The target is a HAD domain-containing protein from Arthrobacter, possibly a single domain of it.

Target sequence: MRKVSLYLDVDGVLCPFGAAGVTDWGTRWRMSNAGLLEVAYAGELVESLNTLSRTPGLRCVWLTSWEEMAPEYLCPAIGLAGREWPVLASSGPAGGEGWWKLRALQRDLEETAPDRAVWIDDQL

Starting nanobody, numbered sequentially: QVQLQESGGGLVQAGGSLRLSCAASGNTDGIKYMGWYRQAPGKEREFVAGIMRHHTYYADSVKGRFTISRDNAKNTVYLQMNSLKPEDTAVYYCAAADFKEKKPYWGQGTQVTVSS

Predicted complex (target, then binder):
Amino acid sequence: MRKVSLYLDVDGVLCPFGAAGVTDWGTRWRMSNAGLLEVAYAGELVESLNTLSRTPGLRCVWLTSWEEMAPEYLCPAIGLAGREWPVLASSGPAGGEGWWKLRALQRDLEETAPDRAVWIDDQL
Amino acid sequence: QVQLQESGGGLVQAGGSLRLSCAASGNTDGIKYMGWYRQAPGKEREFVAGIMRHHTYYADSVKGRFTISRDNAKNTVYLQMNSLKPEDTAVYYCAAADFKEKKPYWGQGTQVTVSS
Repeated sequence: MRKVSLYLDVDGVLCPFGAAGVTDWGTRWRMSNAGLLEVAYAGELVESLNTLSRTPGLRCVWLTSWEEMAPEYLCPAIGLAGREWPVLASSGPAGGEGWWKLRALQRDLEETAPDRAVWIDDQL
Repeated sequence: QVQLQESGGGLVQAGGSLRLSCAASGNTDGIKYMGWYRQAPGKEREFVAGIMRHHTYYADSVKGRFTISRDNAKNTVYLQMNSLKPEDTAVYYCAAADFKEKKPYWGQGTQVTVSS
């Protein structure tokens, strides 16, 4: 079976904060409180991700500044079935600078060796 | 245990500026998010600005006027408030999220009053 790892960010991907605004994300936005942050999200995107996450051979992984707050607060707030997804954090040797996502990604790829990797982040 | 102490509030005329500070003390090694919230009389507390790592978040009503920044060495977050309006009058609260304990901490608030 082909192994695919999907690395997913929150800000600008699941929950828009940038110049693209809510009008670029389809029909209607929903608002929810995810701990200390109120987030906007598209229900259709969440439903699509929930369906996609059931794909055999697909491993979904949080690669986001939200870290453990994504499964803990975001997932229940928007109905995303990502509570059990692994979380990559900045506790590696590189520290908390802008390179931390790339280094965390590289470390995970070395450890898990998927056949393919997809990285979804609005700041690539 | 984390304690948050706000400072820098006060009275300022419309169009003026203020800089709020919030210092975190105690066991802060799990604190990765800090933010500012405000509550005007008779209104619910609302989000103003937040910072998580290098990502900054702003309410639409303050974008372009307010800037959040963080000094990790001092465990302190700042809110630079420019072009202040009477509508910005509120008690401003600092909040922090502890990612290890998965719980928020709140400060006691600092009053900002913008006169016309």

Every structure and effect described here comes from computational prediction, and none has been measured.

## Candidate 1: K32Y

The CDR1 mutation K32Y is predicted to weaken binding. In the parent sequence, K32 packs against target E67 and forms a salt bridge with it. Tyrosine lacks the positive charge, which may explain the loss, although the mutant cannot be placed with confidence.

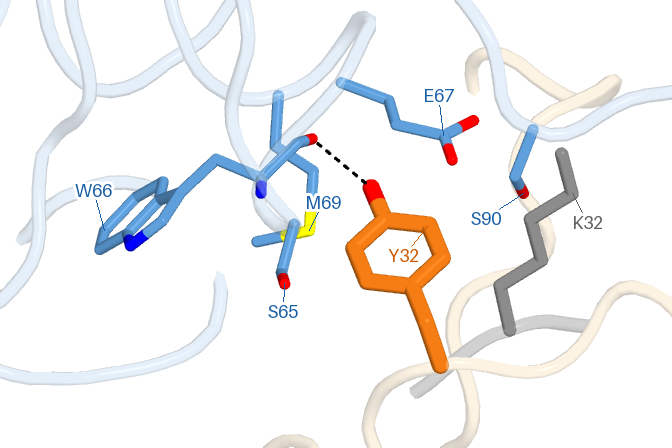
K32Y near target S65, W66, E67, M69 and S90, with the old side chain gray, the new one orange and target residues blue. Each close-up shows one of several predicted models, with close polar atoms joined by dashes; only those that persist from model to model count as bonds in the text.

## Candidate 2: M52L, A95F, K102H, P104I

Combining M52L in CDR2 with A95F, K102H and P104I in CDR3 lowers predicted affinity. The parent's M52 rests on target S65 and W66, A95 and P104 on target L36, and K102 on target E68, E72 and Y73. No reliable pose emerges, and no single mutation can be blamed.

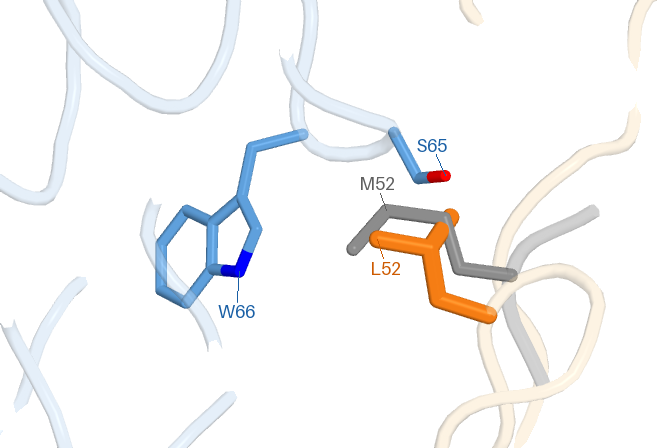
M52L beside target S65 and W66.

## Candidate 3: Y33F

Y33F in CDR1 is disfavored by the calculation. Y33 packs against target L36 and L37, which phenylalanine should also suit, yet the mutant's pose is uncertain. The contacts do not explain this result.

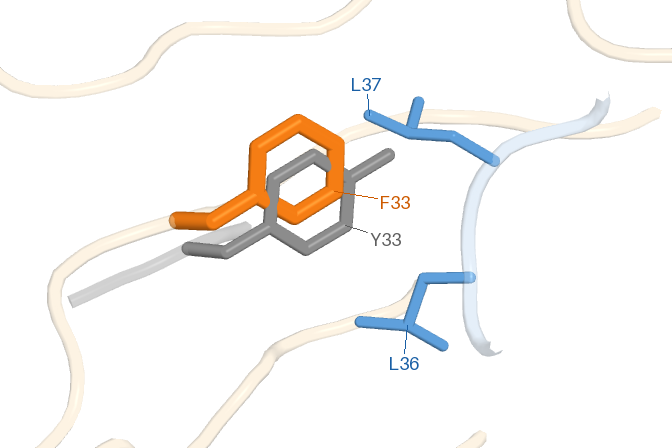
Y33F beside target L36 and L37.

## Candidate 4: Y33N, F99W

Y33N together with F99W in CDR3 is expected to reduce affinity. Asparagine removes the ring covering target L36 and L37, while tryptophan enlarges the one lying against target W66, E67 and M69. Either could be responsible, and no dependable pose shows which.

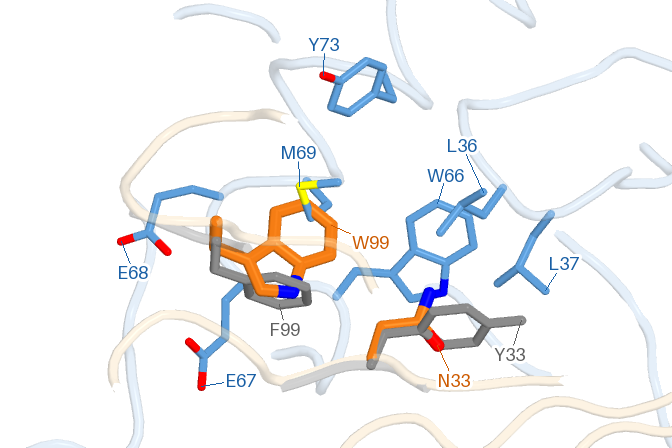
F99W and Y33N laid onto the parent's pose, near target L36, L37, W66, E67, M69 and Y73.

## Candidate 5: A97I

A97I in CDR3 is predicted to be tolerated, with affinity essentially unchanged. Alanine only grazes target L36 and M69, whereas isoleucine packs against both. However, binder A95 loses target L36 and binder F99 loses target W66, so the gains and losses may cancel. The starting sequence remains the parent.

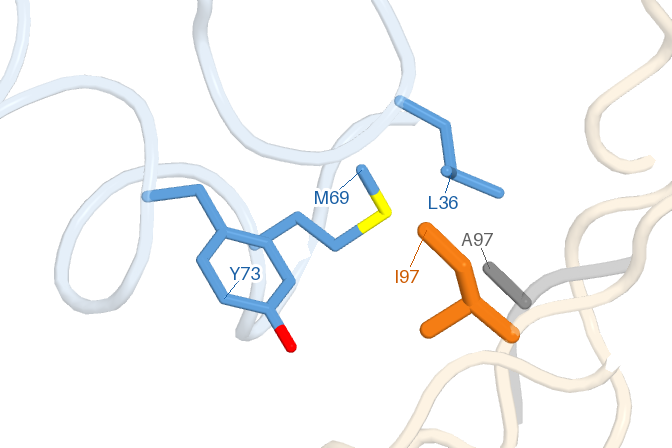
A97I among target L36, M69 and Y73.

## Candidate 6: K32R, D98E

With K32R in CDR1 and D98E in CDR3, the nanobody is predicted to bind more tightly. Arginine keeps the salt bridge to target E67, adds one to E68 and packs on M69, plausibly because its broad charged group can span neighboring carboxylates. Binder E98 brushes target Y73, where D98 had no stable contact.

The pose also shifts: binder F99 leaves target W66, E67 and M69 for E68, and binder A97 settles on target M69. The mutations cannot be credited separately, and both enter the parent sequence.

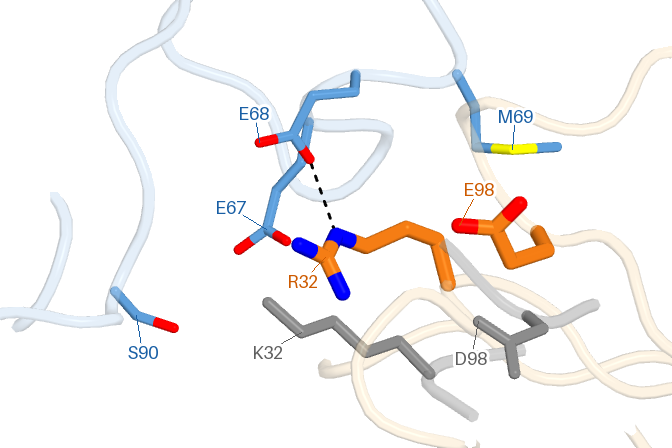
K32R and D98E, with target E67, E68, M69 and S90.

## Candidate 7: A95F

Predicted affinity is much lower with A95F alone. This CDR3 alanine sits against target L36, and the mutant has no trustworthy pose. There is probably too little room for a ring, which would also fit candidate 2.

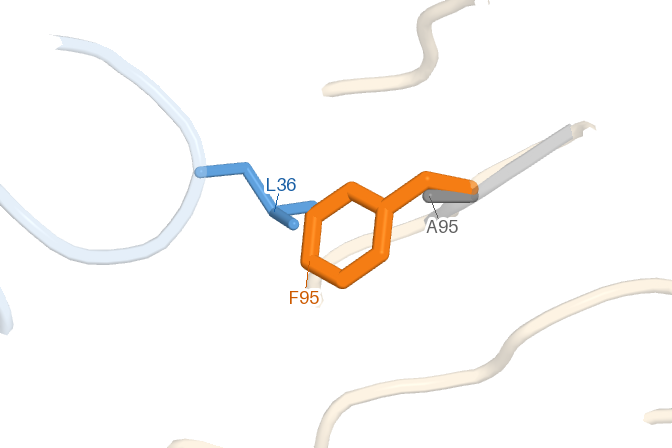
A95F laid onto the parent's pose, beside target L36.

## Candidate 8: Y57H

Y57H in CDR2 is predicted to be severely damaging. Y57 hydrogen-bonds to target D11 and packs against D11 and G18. The shorter histidine may be unable to do both, though its placement is too uncertain to tell.

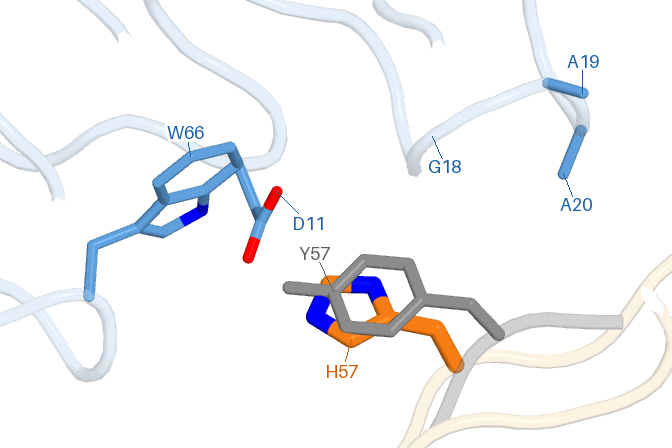
Y57H near target D11, G18, A19, A20 and W66.

## Candidate 9: H55K

The calculation favors H55K in CDR2. Histidine only packs against target D11, while the reliably charged lysine adds a salt bridge. That likely outweighs the contact lost between binder R53 and target S90. K55 is carried forward.

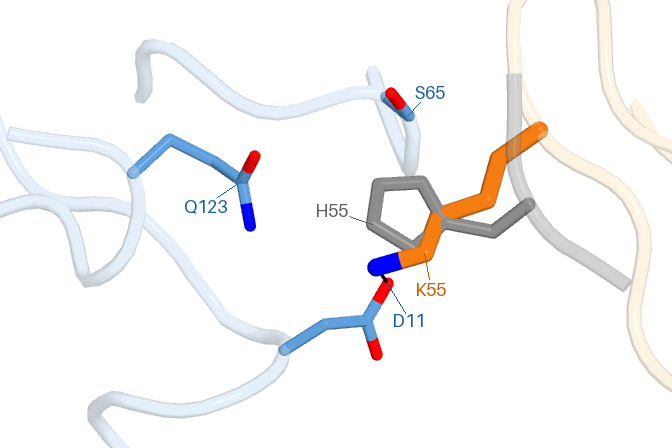
H55K near target D11, S65 and Q123.

## Candidate 10: Y33F, K55H, K100R, P104T

Y33F and the reversion K55H, joined by K100R and P104T in CDR3, are expected to enhance affinity. Binder F33 still covers target L36 and L37, and T104 meets L36 as proline did. Neither lysine nor arginine at binder position 100 holds a lasting contact, and H55 gives up the salt bridge to target D11.

These contacts do not account for the gain. Y33F was disfavored alone in the starting sequence, so its effect may depend on context. All four mutations pass into the parent sequence.

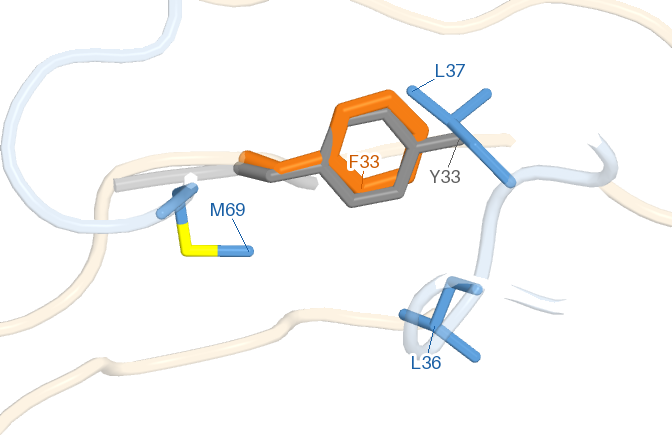
Y33F beside target L36, L37 and M69.

## Candidate 11: R53H

R53H in CDR2 is predicted to bind far more weakly. Arginine's salt bridge to target E67 gives way to a hydrogen bond, and histidine packs on target S65 and W100. As the pose shifts, binder R32 trades target E68 and M69 for hydrogen bonds to S90 and G92, and framework Y37 stops packing on target L36. The new contacts apparently cannot replace the charge pairing and packing lost.

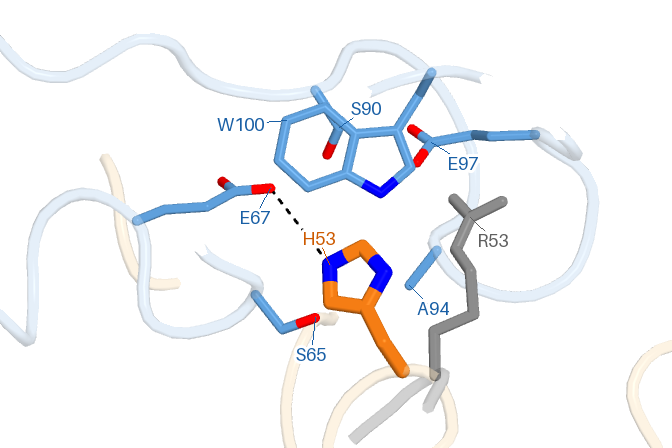
R53H with the parent laid onto the new pose, near target S65, E67, S90 and W100.

## Candidate 12: R32L, F33Q, E98I, F99G

Together, R32L, F33Q, E98I and F99G sharply reduce predicted affinity. They remove the charge facing target E67 and E68, the ring on target L36 and L37, and the ring on target E68. They also alter the residue whose backbone bonds to target Y73. No credible pose results, and the individual costs are unknown.

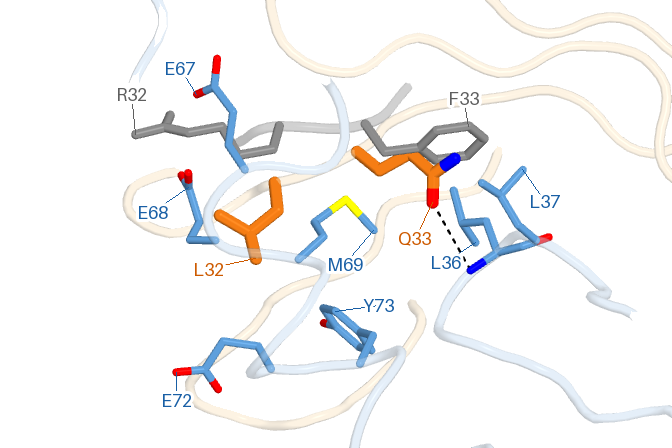
F33Q and R32L near target L36, L37, E67, E68 and M69.

## Candidate 13: F99L, K102G

The CDR3 pair F99L and K102G is strongly disfavored by the calculation. Leucine keeps phenylalanine's contact with target E68 and adds E72. Glycine removes lysine's salt bridge to target E72, along with its unfavorable proximity to target R83. Binder R32 also loses its bridge to target E67, and binder K103 its backbone hydrogen bond to target Y73.

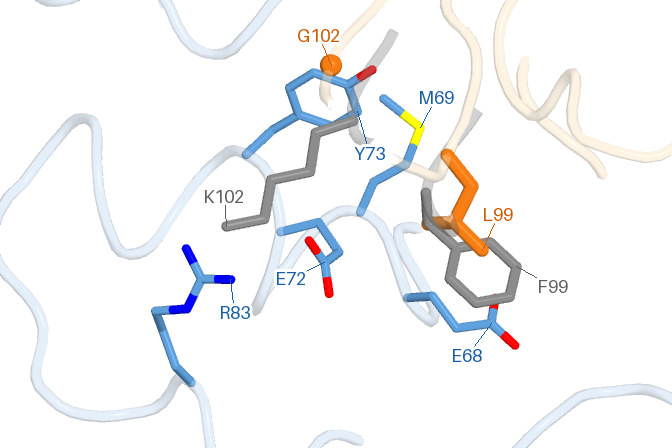
F99L and K102G near target E68, M69, E72, Y73 and R83.

## Candidate 14: F99L

F99L by itself is expected to reduce affinity greatly. Leucine touches target M69 and E72 as well as E68, but the same interactions of binder R32 and K103 disappear. The phenylalanine ring may therefore hold its neighbors in position. This mutation could explain candidate 13 without any contribution from K102G.

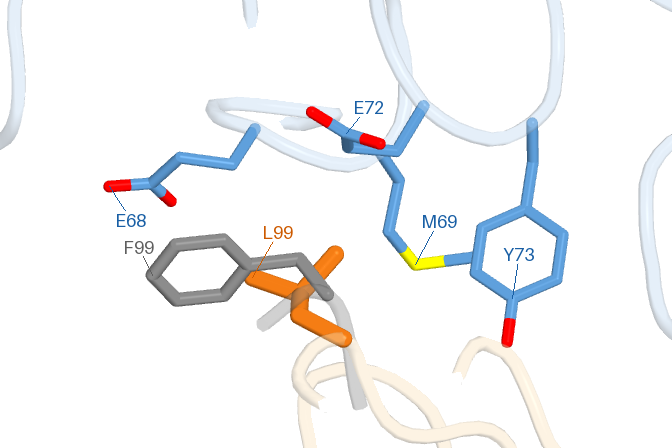
F99L near target E68, M69, E72 and Y73.

## Candidate 15: F33D

Predicted affinity falls steeply with F33D. The nanobody adopts a different pose, in which aspartate touches target L36 and hydrogen-bonds to target Y73 but leaves L37. A small charged group is probably a poor partner for the leucines that the ring covered.

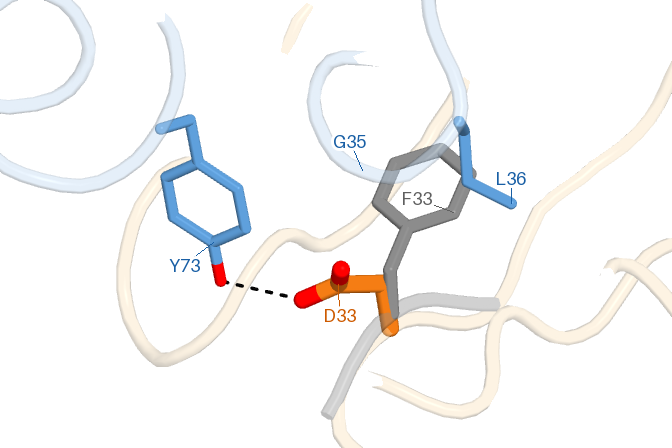
F33D with the parent laid onto the new pose, near target G35, L36 and Y73.

## Candidate 16: R32K, M52L, H54Y, H55R

R32K combined with M52L, H54Y and H55R in CDR2 is predicted to be highly damaging. Binder K32 keeps target E67 but loses E68 and M69. Binder L52 retains target W66 and adds S65, while Y54 retains target A94 but loses W100.

Binder R55 bridges to target D9, D11 and D122, but also approaches the like-charged target K101. Extra salt bridges thus do not ensure a predicted gain, although no one mutation can be singled out.

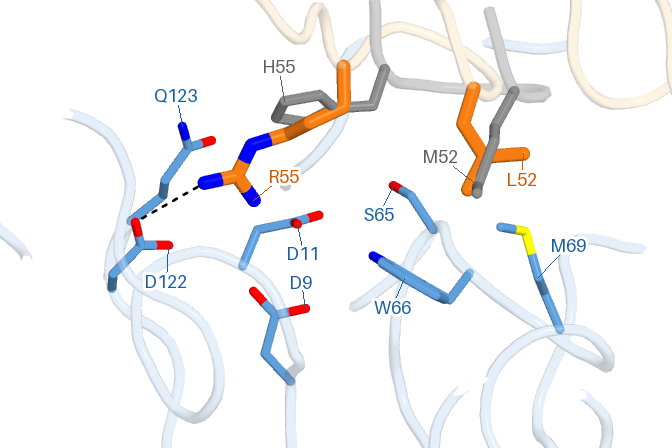
H55R and M52L near target D9, D11, S65, W66 and D122.

## Candidate 17: E98S

The calculation strongly disfavors E98S in CDR3. Serine preserves the backbone hydrogen bond to target Y73. Elsewhere, binder K102 stops packing on target E72 and binder R53 starts packing on target E67. Such small changes do not explain so large a loss.

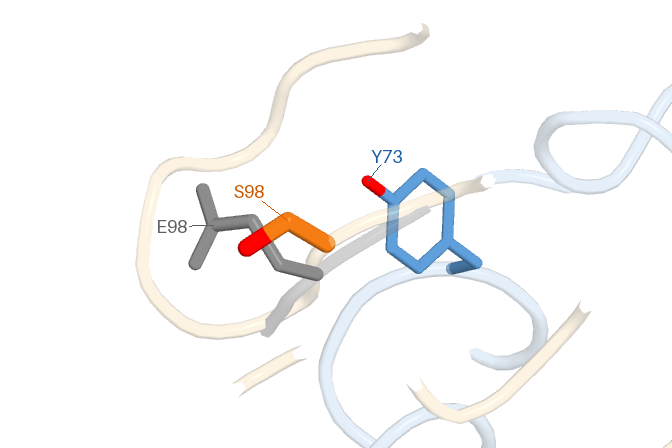
E98S beside target Y73.

## Candidate 18: H55K

H55K in the current parent is predicted to be advantageous. Histidine only skims target D11 and S65, whereas lysine packs against D11 and restores the salt bridge, the likely source of the gain, as in candidate 9. Binder A97 also reaches target Y73, and binder K102 is no longer close to target R83. The mutation is kept.

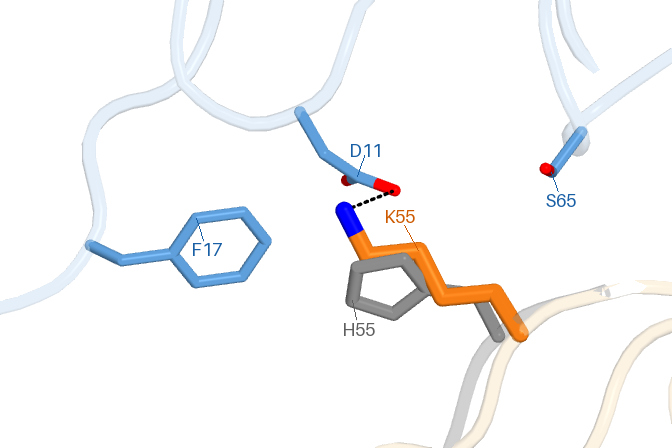
H55K near target D11, F17 and S65.

## What the target wants

Candidate 18 is the best design overall, carrying K32R, Y33F, H55K, D98E, K100R and P104T. Its interface is modelled with confidence, and it is predicted to bind far more tightly than the starting nanobody.

Final sequence: QVQLQESGGGLVQAGGSLRLSCAASGNTDGIRFMGWYRQAPGKEREFVAGIMRHKTYYADSVKGRFTISRDNAKNTVYLQMNSLKPEDTAVYYCAAAEFREKKTYWGQGTQVTVSS

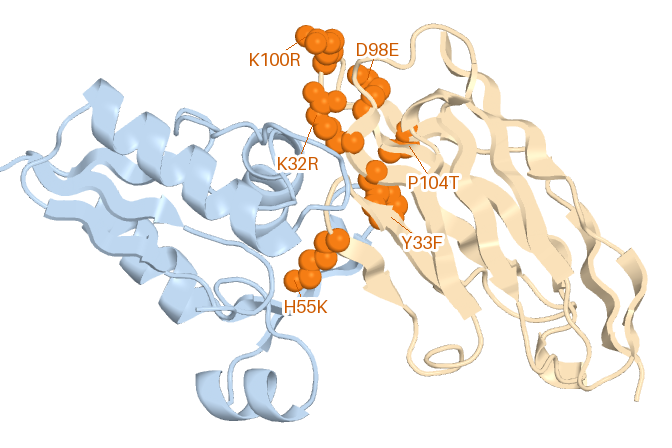
The final complex, with the target pale blue, the binder pale orange and side chains that differ from the start as orange spheres.

The predictions favor positive charges facing the target's acidic residues: binder R32 against E67 and E68, and binder K55 against D11. Lysine at position 55 is the best-supported gain, having been favored alone in two backgrounds. Arginine is also preferred to histidine at binder position 53, although it makes no steady contact in the final model.

Target L36 and L37 call for mostly nonpolar cover. Binder F33 spans both, supported by F47 on L37 and by Y37, A95, A97, T104 and W106 on L36. The calculations favor a ring at position 33 and a small residue at 95.

They also favor keeping binder Y57, which hydrogen-bonds to target D11 and W66, and binder F99, which lies on target E68 and E72. Glutamate is preferred to serine at binder position 98, for unclear reasons. Binder M52 on target W66 and M69, H54 on target S90, A94 and W100, and CDR3 backbone bonds to target Y73 complete the interface, though none was tested in isolation.

The predictions argue against removing the charge at binder position 32 or 53, placing an acid at 33, crowding 95, or shortening the aromatic side chains at 57 and 99. An added contact is no guarantee of higher predicted affinity, especially when it costs a neighbor its own.